# Pairing strands with a bacterial β-repeat protein

## The surface being covered

The target is a DUF4097 family beta strand repeat-containing protein from Streptomyces, and the sequence used here may be only one of its domains. The binder covers a surface near the start of the chain, made of β-strands and the loops between them. Much of this surface is backbone, small side chains and modest nonpolar patches, with a few charged residues around them. Such a surface offers two things: exposed strand backbone to hydrogen-bond with, and shallow nonpolar ground to rest on. Every structure and every verdict on binding below is computed, not measured at the bench.

Target sequence: MTRNGSVRATGLAARGVGAETVNGDVDLLCTTSPDTLDGVTRNGSVRVTLPTDAPPYATEASTTNGRSTVDLPAAASGDHRHRLTLRTVNGDTEVHRG

Starting binder, a 92-residue minibinder: SDAEDYRQEGEPLPAGSSVTPEVSAANVDSVRIRLTDDGDVLRIRVIVRPRPSRADVRVALTDASGRRTLLAEIPRSSARRRRFERIRRRRQ

Structure prediction before any mutation:
Amino acid sequence: MTRNGSVRATGLAARGVGAETVNGDVDLLCTTSPDTLDGVTRNGSVRVTLPTDAPPYATEASTTNGRSTVDLPAAASGDHRHRLTLRTVNGDTEVHRG
Amino acid sequence: SDAEDYRQEGEPLPAGSSVTPEVSAANVDSVRIRLTDDGDVLRIRVIVRPRPSRADVRVALTDASGRRTLLAEIPRSSARRRRFERIRRRRQ
Repeated sequence: MTRNGSVRATGLAARGVGAETVNGDVDLLCTTSPDTLDGVTRNGSVRVTLPTDAPPYATEASTTNGRSTVDLPAAASGDHRHRLTLRTVNGDTEVHRG
Repeated sequence: SDAEDYRQEGEPLPAGSSVTPEVSAANVDSVRIRLTDDGDVLRIRVIVRPRPSRADVRVALTDASGRRTLLAEIPRSSARRRRFERIRRRRQ
């Protein structure tokens, strides 16, 4: 087990956000709501924090061995302006506001 | 190309040590962060595509004791893509 693979990004105010590691967690804390965000690991959890006023997103949060939690409103079908993708294999995927 | 590369070779990390890249990025179109560790080299790649306004990007490493080492900082007005990379040298 190694902790060298974790990524923490804070104060994110970008239209597009991406973060990827393999053996570690991905923690992304946004101060503005991006158009798109991708968070990916394999052995660890992906956690995304959006501002409290974040709009609805088309969210794909997946894992093979763990739980996925999406605590924000879903975008209407066909609405692609705001997209989130959180993916891992061994760990949790979680997105929330606040 | 609309990108500039920034590379810095680093010293090997002790076995079992832990560092966490901390990145902040404001006033940018995109920020992408990739961390890879192949056993010999720890690579932290941060690619930023700034907006025409002032970008504010900081890249630091935080170790297990909470010590922060600043790797890169951009107060840039350019819309050019920037890349930051820290490479741990391979042991003999």

Two binder strands do most of the work. In strand 2, P21, V23 and A25 form backbone hydrogen bonds with target R8, T10 and A13. In strand 3, D29, V31, I33 and L35 pair with the target backbone from R15 to E20, while V31, I33 and L35 also set nonpolar side chains against target residues such as V7, V17 and A19. Between the strands, V28 rests on target A14.

Each trial changes the incumbent, the best design so far. Try to guess each result from the old contacts before reading on.

## Where strands 2 and 3 meet the target

Trial 1 makes A26V + S30V + V31Y. In the incumbent, A26 has only marginal contact with target G11 and A13, S30 sits against G16, and V31 pairs its backbone with G16 and G18 while covering V17. For binding to the target, A26V + S30V + V31Y is predicted to be strongly detrimental, and the incumbent stays. The model finds no placement it trusts, so there are no new contacts to read. One possible reason is that all three side chains grow where the target surface is close; the trial cannot say which matters.

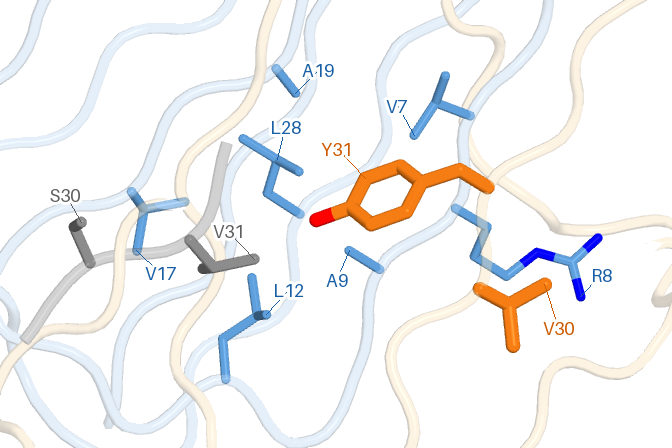
V31Y and S30V laid onto the earlier design's pose, near target V7, V17 and A19; old side chains are gray, new ones orange and target residues blue. Each close-up shows one of several predicted models, with close polar atoms joined by dashes; the text counts only contacts that most of the models share.

Trial 2 makes E22Y + D29T. E22 lies at the fringe of target R8. D29 pairs its backbone with R15 and G16, and its negative side chain forms a salt bridge with R15. Variant E22Y + D29T behaves, in the prediction, as a badly compromised binder, and the incumbent stays. Again no reliable placement emerges. E22Y removes a negative charge near the positive R8, which may contribute, but the two substitutions are not separated.

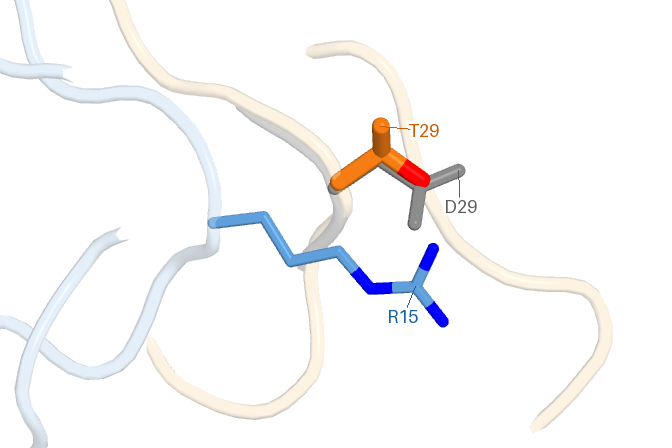
D29T beside target R15.

Trial 3 makes P21G + S30D + I33F. P21 pairs its backbone with target R8, S30 rests on G16, and I33 fits against V7 and A19 while its backbone bonds with G18 and E20. If we introduce P21G + S30D + I33F, what we will see is much looser predicted binding; the incumbent stays. The binder's position is no longer predicted with confidence. Phenylalanine may be too large for the space isoleucine fills, though any of the three could be at fault.

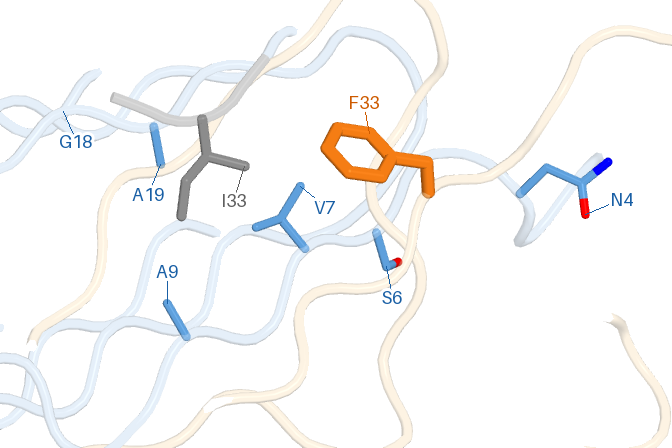
I33F laid onto the earlier design's pose, near target V7, G18 and A19.

Trial 4 makes V23A + S30D. V23 forms backbone hydrogen bonds with target R8 and T10, and S30 still sits on G16. For binding to the target, V23A + S30D is predicted to be detrimental, and the incumbent stays. No dependable pose is available to explain it. Aspartate may be a poor neighbor for G16, a glycine with no side chain to answer its charge, but V23A could equally be responsible.

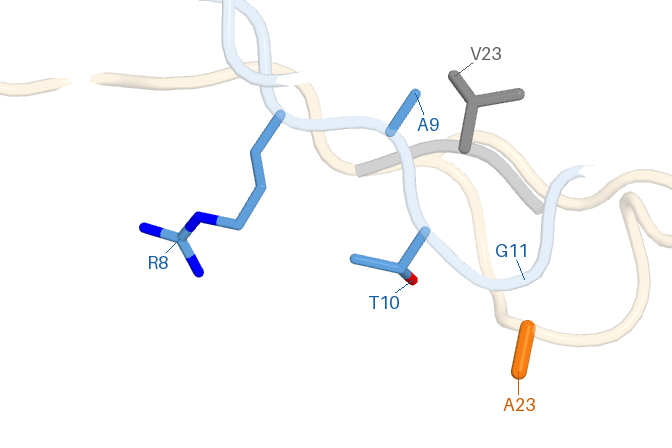
V23A laid onto the earlier design's pose, near target R8, A9 and T10.

## Strand 2 beside S6 and R8, and the loop at A14

Trial 5 makes P21V alone. P21 has one listed role, a backbone hydrogen bond with target R8. Variant P21V behaves as a greatly improved binder in the prediction and becomes the incumbent. V21 keeps the bond with R8 and adds one with S6, while binder V19 gains backbone bonds with N4 and S6. Proline restricts the backbone and is a poor fit within a β-strand, whereas valine suits one; that probably lets this stretch pair more fully.

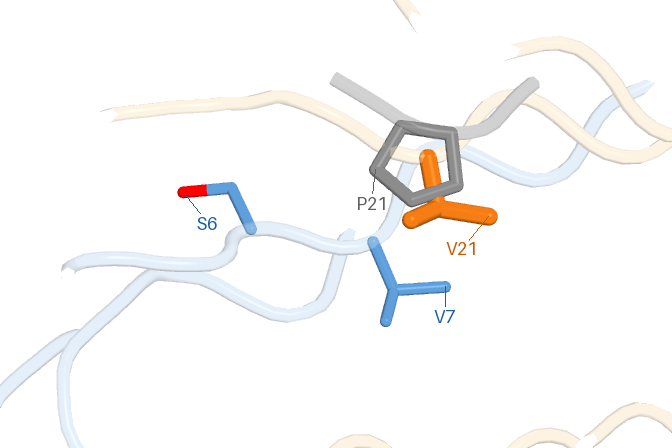
P21V beside target S6 and V7.

Trial 6 makes V28L + D37E. V28 rests on target A14. D37 lies along R3 and forms a salt bridge with it. If we introduce V28L + D37E, what we will see is tighter predicted binding, and both substitutions are carried forward. L28 still covers A14 and now forms backbone hydrogen bonds with A13 and R15. E37 stays against R3, with a hydrogen bond to N23 in place of the listed salt bridge. Leucine's larger nonpolar side chain may suit A14, but the gain cannot be assigned to either change.

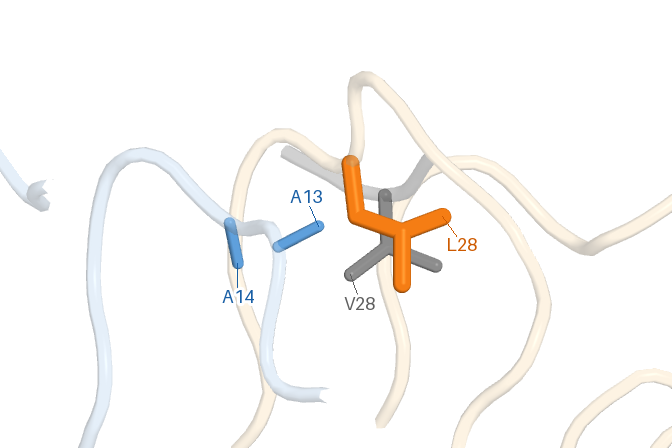
V28L beside target A13 and A14.

## The V7 side and the ends of the strands

Trial 7 makes V21P + L35R. V21 now bonds through its backbone with target R8 and T10 and covers A9. L35 lies against G5, V7 and T21, with a backbone bond to E20. For binding to the target, V21P + L35R is predicted to be severely detrimental; the incumbent stays. Confidence in the placement is lost. Proline returns to a strand position, and arginine brings charge to a largely nonpolar contact, so either or both may explain the fall.

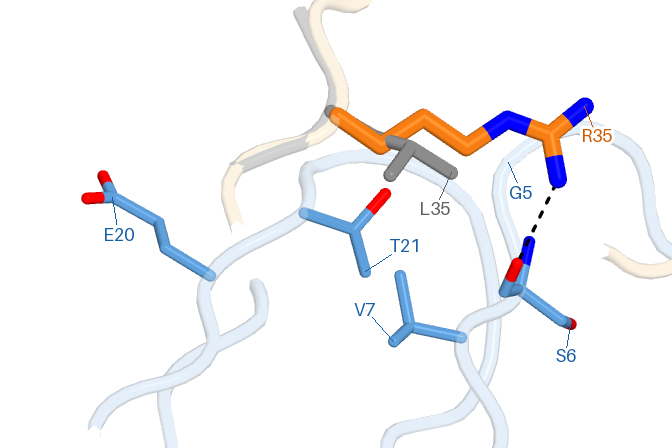
L35R near target V7, E20 and T21.

Trial 8 makes A15L + L35A. A15 only grazes target N4, while L35 has the same nonpolar contacts and backbone bond as before. Variant A15L + L35A behaves as a compromised binder in the prediction, and the incumbent stays. L15 still only grazes N4. A35 keeps its backbone bond with E20 and its contact with T21, but loses G5 and V7, and binder I33 also leaves V7. The smaller alanine probably covers less nonpolar surface, though A15L came with it.

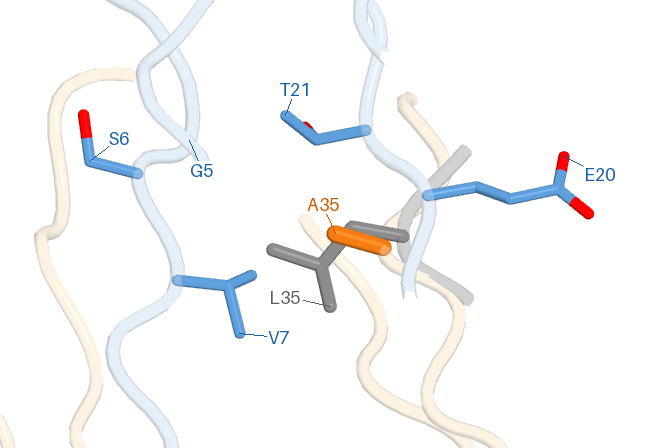
L35A near target G5, V7 and T21.

Trial 9 makes V19E alone. V19 forms backbone hydrogen bonds with target S6 and R8. If we introduce V19E, what we will see is far looser predicted binding, so V19 stays. E19 keeps only the bond with S6. Elsewhere, V21 loses its contact with A9 and its bond with T10, even as V21, V23 and A25 gain other backbone bonds. A charged side chain may suit this strand position less well than valine, but the mixed contacts do not account for so large a loss.

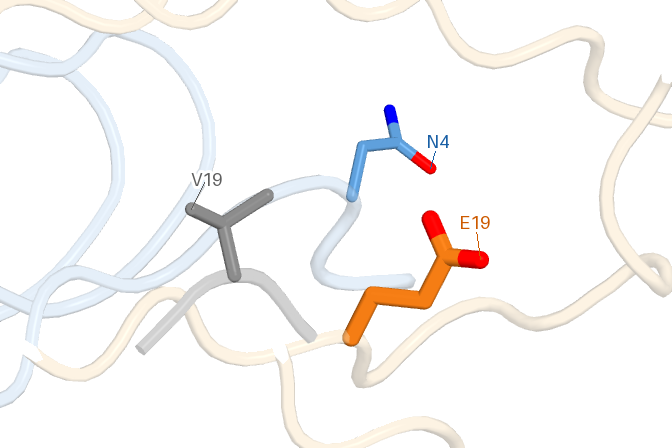
V19E near target N4, with the old binder laid onto the new pose.

Trial 10 makes S17D + V31T + I33V. S17 is on the margin of target N4 and S6. V31 sits on L12 in this incumbent and pairs its backbone with G16 and G18; I33 covers V7 and A19 and pairs with G18 and E20. For binding to the target, S17D + V31T + I33V is predicted to be detrimental, and the incumbent stays. T31 retains the contacts of V31, and V33 keeps its backbone bonds and V7 but loses A19. The shorter side chain at 33 may leave part of the nonpolar surface uncovered; the other two changes remain possible causes.

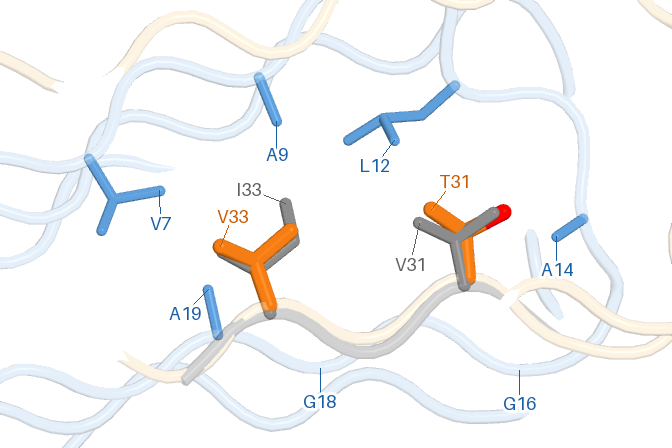
V31T and I33V near target V7, L12 and A19.

## The A13–A14 loop and positions behind the interface

Trial 11 makes A55L alone. A55 lies in a binder loop with no lasting contact to the target. Variant A55L behaves as a binder equivalent to the incumbent in the prediction, and A55 is kept. L55 does not reach the target either, which fits the result. Some strand 2 contacts differ: V19 bonds with N4 instead of R8, for example, and V21 leaves A9 but bonds with S6. Small shifts like these need not signal a change in predicted binding.

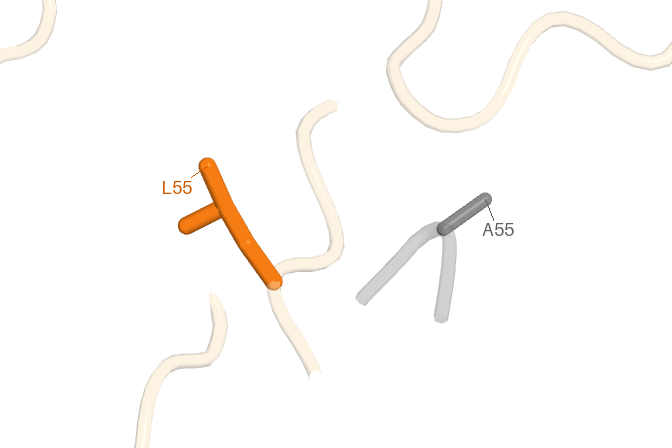
A55L, with the old binder laid onto the new pose; no target residue is close enough to be drawn.

Trial 12 makes L28V alone, restoring the starting residue. L28 covers target A14 and forms backbone bonds with A13 and R15. If we introduce L28V, what we will see is steady predicted binding, and the incumbent keeps L28. V28 has only light contact with A13, A14 and R15, but V21 and V23 gain backbone bonds with S6 and R8. Both side chains are nonpolar, which may be why the exchange is tolerated.

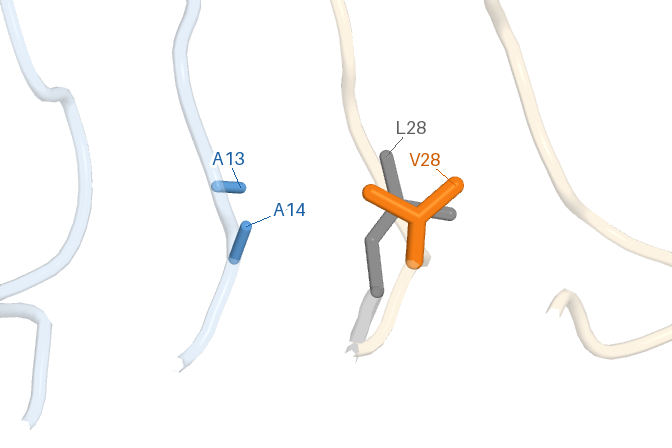
L28V beside target A13 and A14.

Trial 13 makes V21F + L28E + L42A. V21 pairs with target R8 and T10 and covers A9, L28 holds the loop contacts just described, and L42 is at the edge of N4. For binding to the target, V21F + L28E + L42A is predicted to be highly detrimental; the incumbent stays. F21 keeps every listed contact of V21. E28 keeps its backbone bond with R15 but loses A13 and A14, and A42 no longer reaches the target. Glutamate's charge is a poor match for A14, a plausible but unisolated cause.

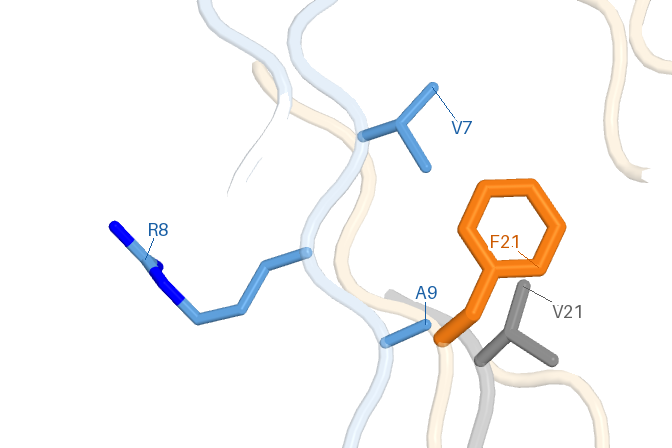
V21F near target V7, R8 and A9.

Trial 14 makes Q8H + A26S + L28V. Q8 has no lasting target contact, A26 is marginal to A13, and L28 covers A14 and bonds with A13 and R15. Variant Q8H + A26S + L28V behaves as an improved binder in the prediction, and all three substitutions are carried forward. H8 still makes no target contact, S26 lies near G11 and A13, and V28 covers A14. V19 and V21 gain backbone bonds with N4 and S6. Since L28V alone is neutral in this same incumbent, the gain probably needs Q8H, A26S or a combination; the contacts do not settle which.

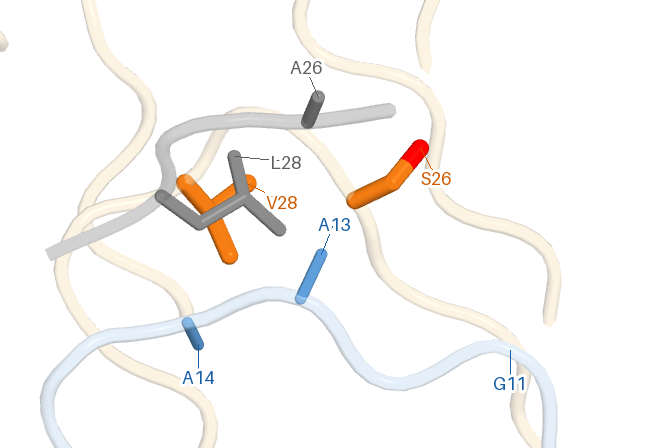
L28V and A26S near target G11, A13 and A14.

## Strand 3 from G16 to T21

Trial 15 makes S30A + D56R. S30 sits on target G16, while D56 is away from the target. If we introduce S30A + D56R, what we will see is looser predicted binding; the incumbent stays. A30 has only slight contact with G16, V31 loses V17, and R56 remains out of reach. Losing serine's polar group may matter, but D56R, a reversal of charge, is not excluded.

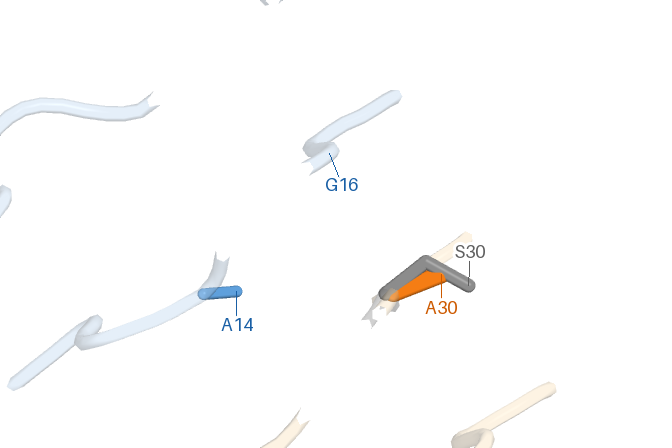
S30A near target A14 and G16.

Trial 16 makes D29S + S77P. D29 forms backbone bonds with target R15 and G16, with no salt bridge listed in this incumbent. S77 is clear of the target. For binding to the target, D29S + S77P is predicted to be neutral, and the incumbent stays. S29 keeps both backbone bonds and adds a hydrogen bond to R15, while V31 loses V17; P77 touches nothing on the target. Serine is small and polar, which may be enough at position 29.

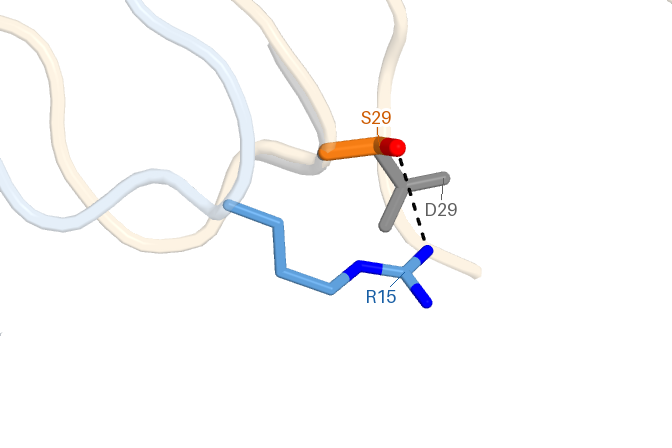
D29S beside target R15.

Trial 17 makes S26L + I33W + L35F. S26 is marginal to target G11 and A13, I33 covers V7 and A19, and L35 covers G5, V7 and T21; both strand 3 residues also form backbone bonds. Variant S26L + I33W + L35F behaves as a severely compromised binder in the prediction, and the incumbent stays. The whole pose shifts. W33 reaches more target residues, including A9, L12 and the target's own L28, but F35 keeps only V7 as a side-chain neighbor, L26 loses contact, and V19 and V21 lose backbone bonds with N4 and S6. The bulky aromatics may force this movement, though no single change is isolated.

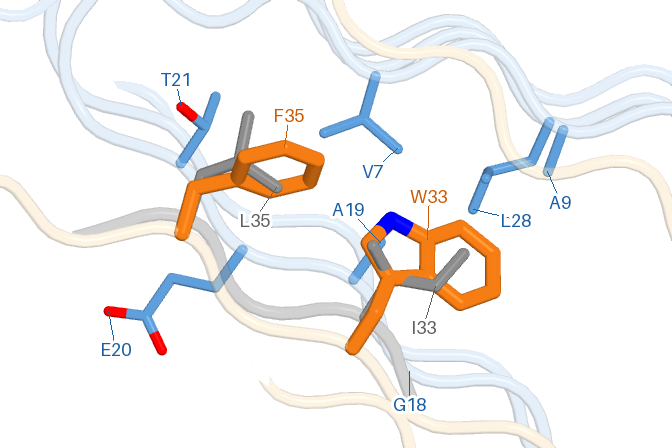
I33W and L35F near target V7, A19 and T21.

Trial 18 makes A25F + S30L. A25 forms a backbone hydrogen bond with target A13, and S30 rests on G16. If we introduce A25F + S30L, what we will see is much looser predicted binding, and the incumbent stays. F25 loses its target contact, L30 remains on G16, and V19 and V21 again lose bonds with N4 and S6. Phenylalanine's size may disturb strand 2, but S30L could share the blame.

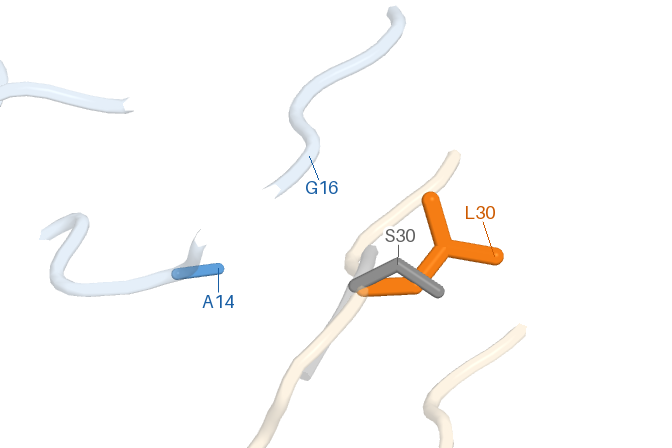
S30L near target A14 and G16.

## The design that remains

The best design is the one set by trial 14. It differs from the start by Q8H, P21V, A26S and D37E, with V28 back at its original identity, and its predicted binding is far better than the start's.

Final binder: SDAEDYRHEGEPLPAGSSVTVEVSASNVDSVRIRLTEDGDVLRIRVIVRPRPSRADVRVALTDASGRRTLLAEIPRSSARRRRFERIRRRRQ

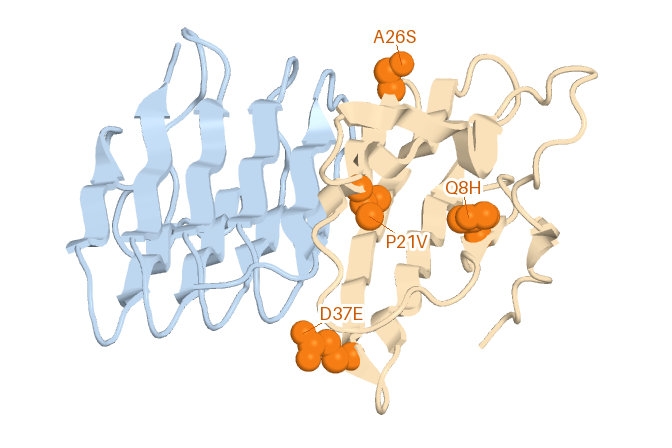
The whole final complex, with the target pale blue, the binder pale orange and side chains that differ from the start shown as orange spheres.

## What this target wants from a binder

The predictions favor a binder that pairs two strands with the target and keeps its side chains modest. In strand 2, V19, V21, V23 and A25 carry the backbone bonding, from target N4 to A13. Valine at 21 has the clearest support, since P21V alone brings a large predicted gain. Glutamate at 19 is clearly disfavored. Proline, glycine and phenylalanine at 21, alanine at 23 and phenylalanine at 25 appear only in losing combinations, so caution there is sensible but not proven.

In strand 3, the predictions favor keeping V31, I33 and L35 as medium-sized nonpolar residues against target V7, V17, A19 and their neighbors. Larger aromatics, shorter side chains and a charge at 35 all occur in losing sets, never alone. S30, beside G16, looks best left small and polar: valine, aspartate, alanine and leucine all accompany losses. Position 29 accepts serine as well as aspartate.

At the A14 loop, valine and leucine at 28 are interchangeable when tested directly, while glutamate is suspect. Serine at 26 and glutamate at 37, near target N23, belong to winning sets, but their separate value is unknown. Above all, more contacts do not guarantee better predicted binding: W33 gains neighbors in a variant that fares far worse.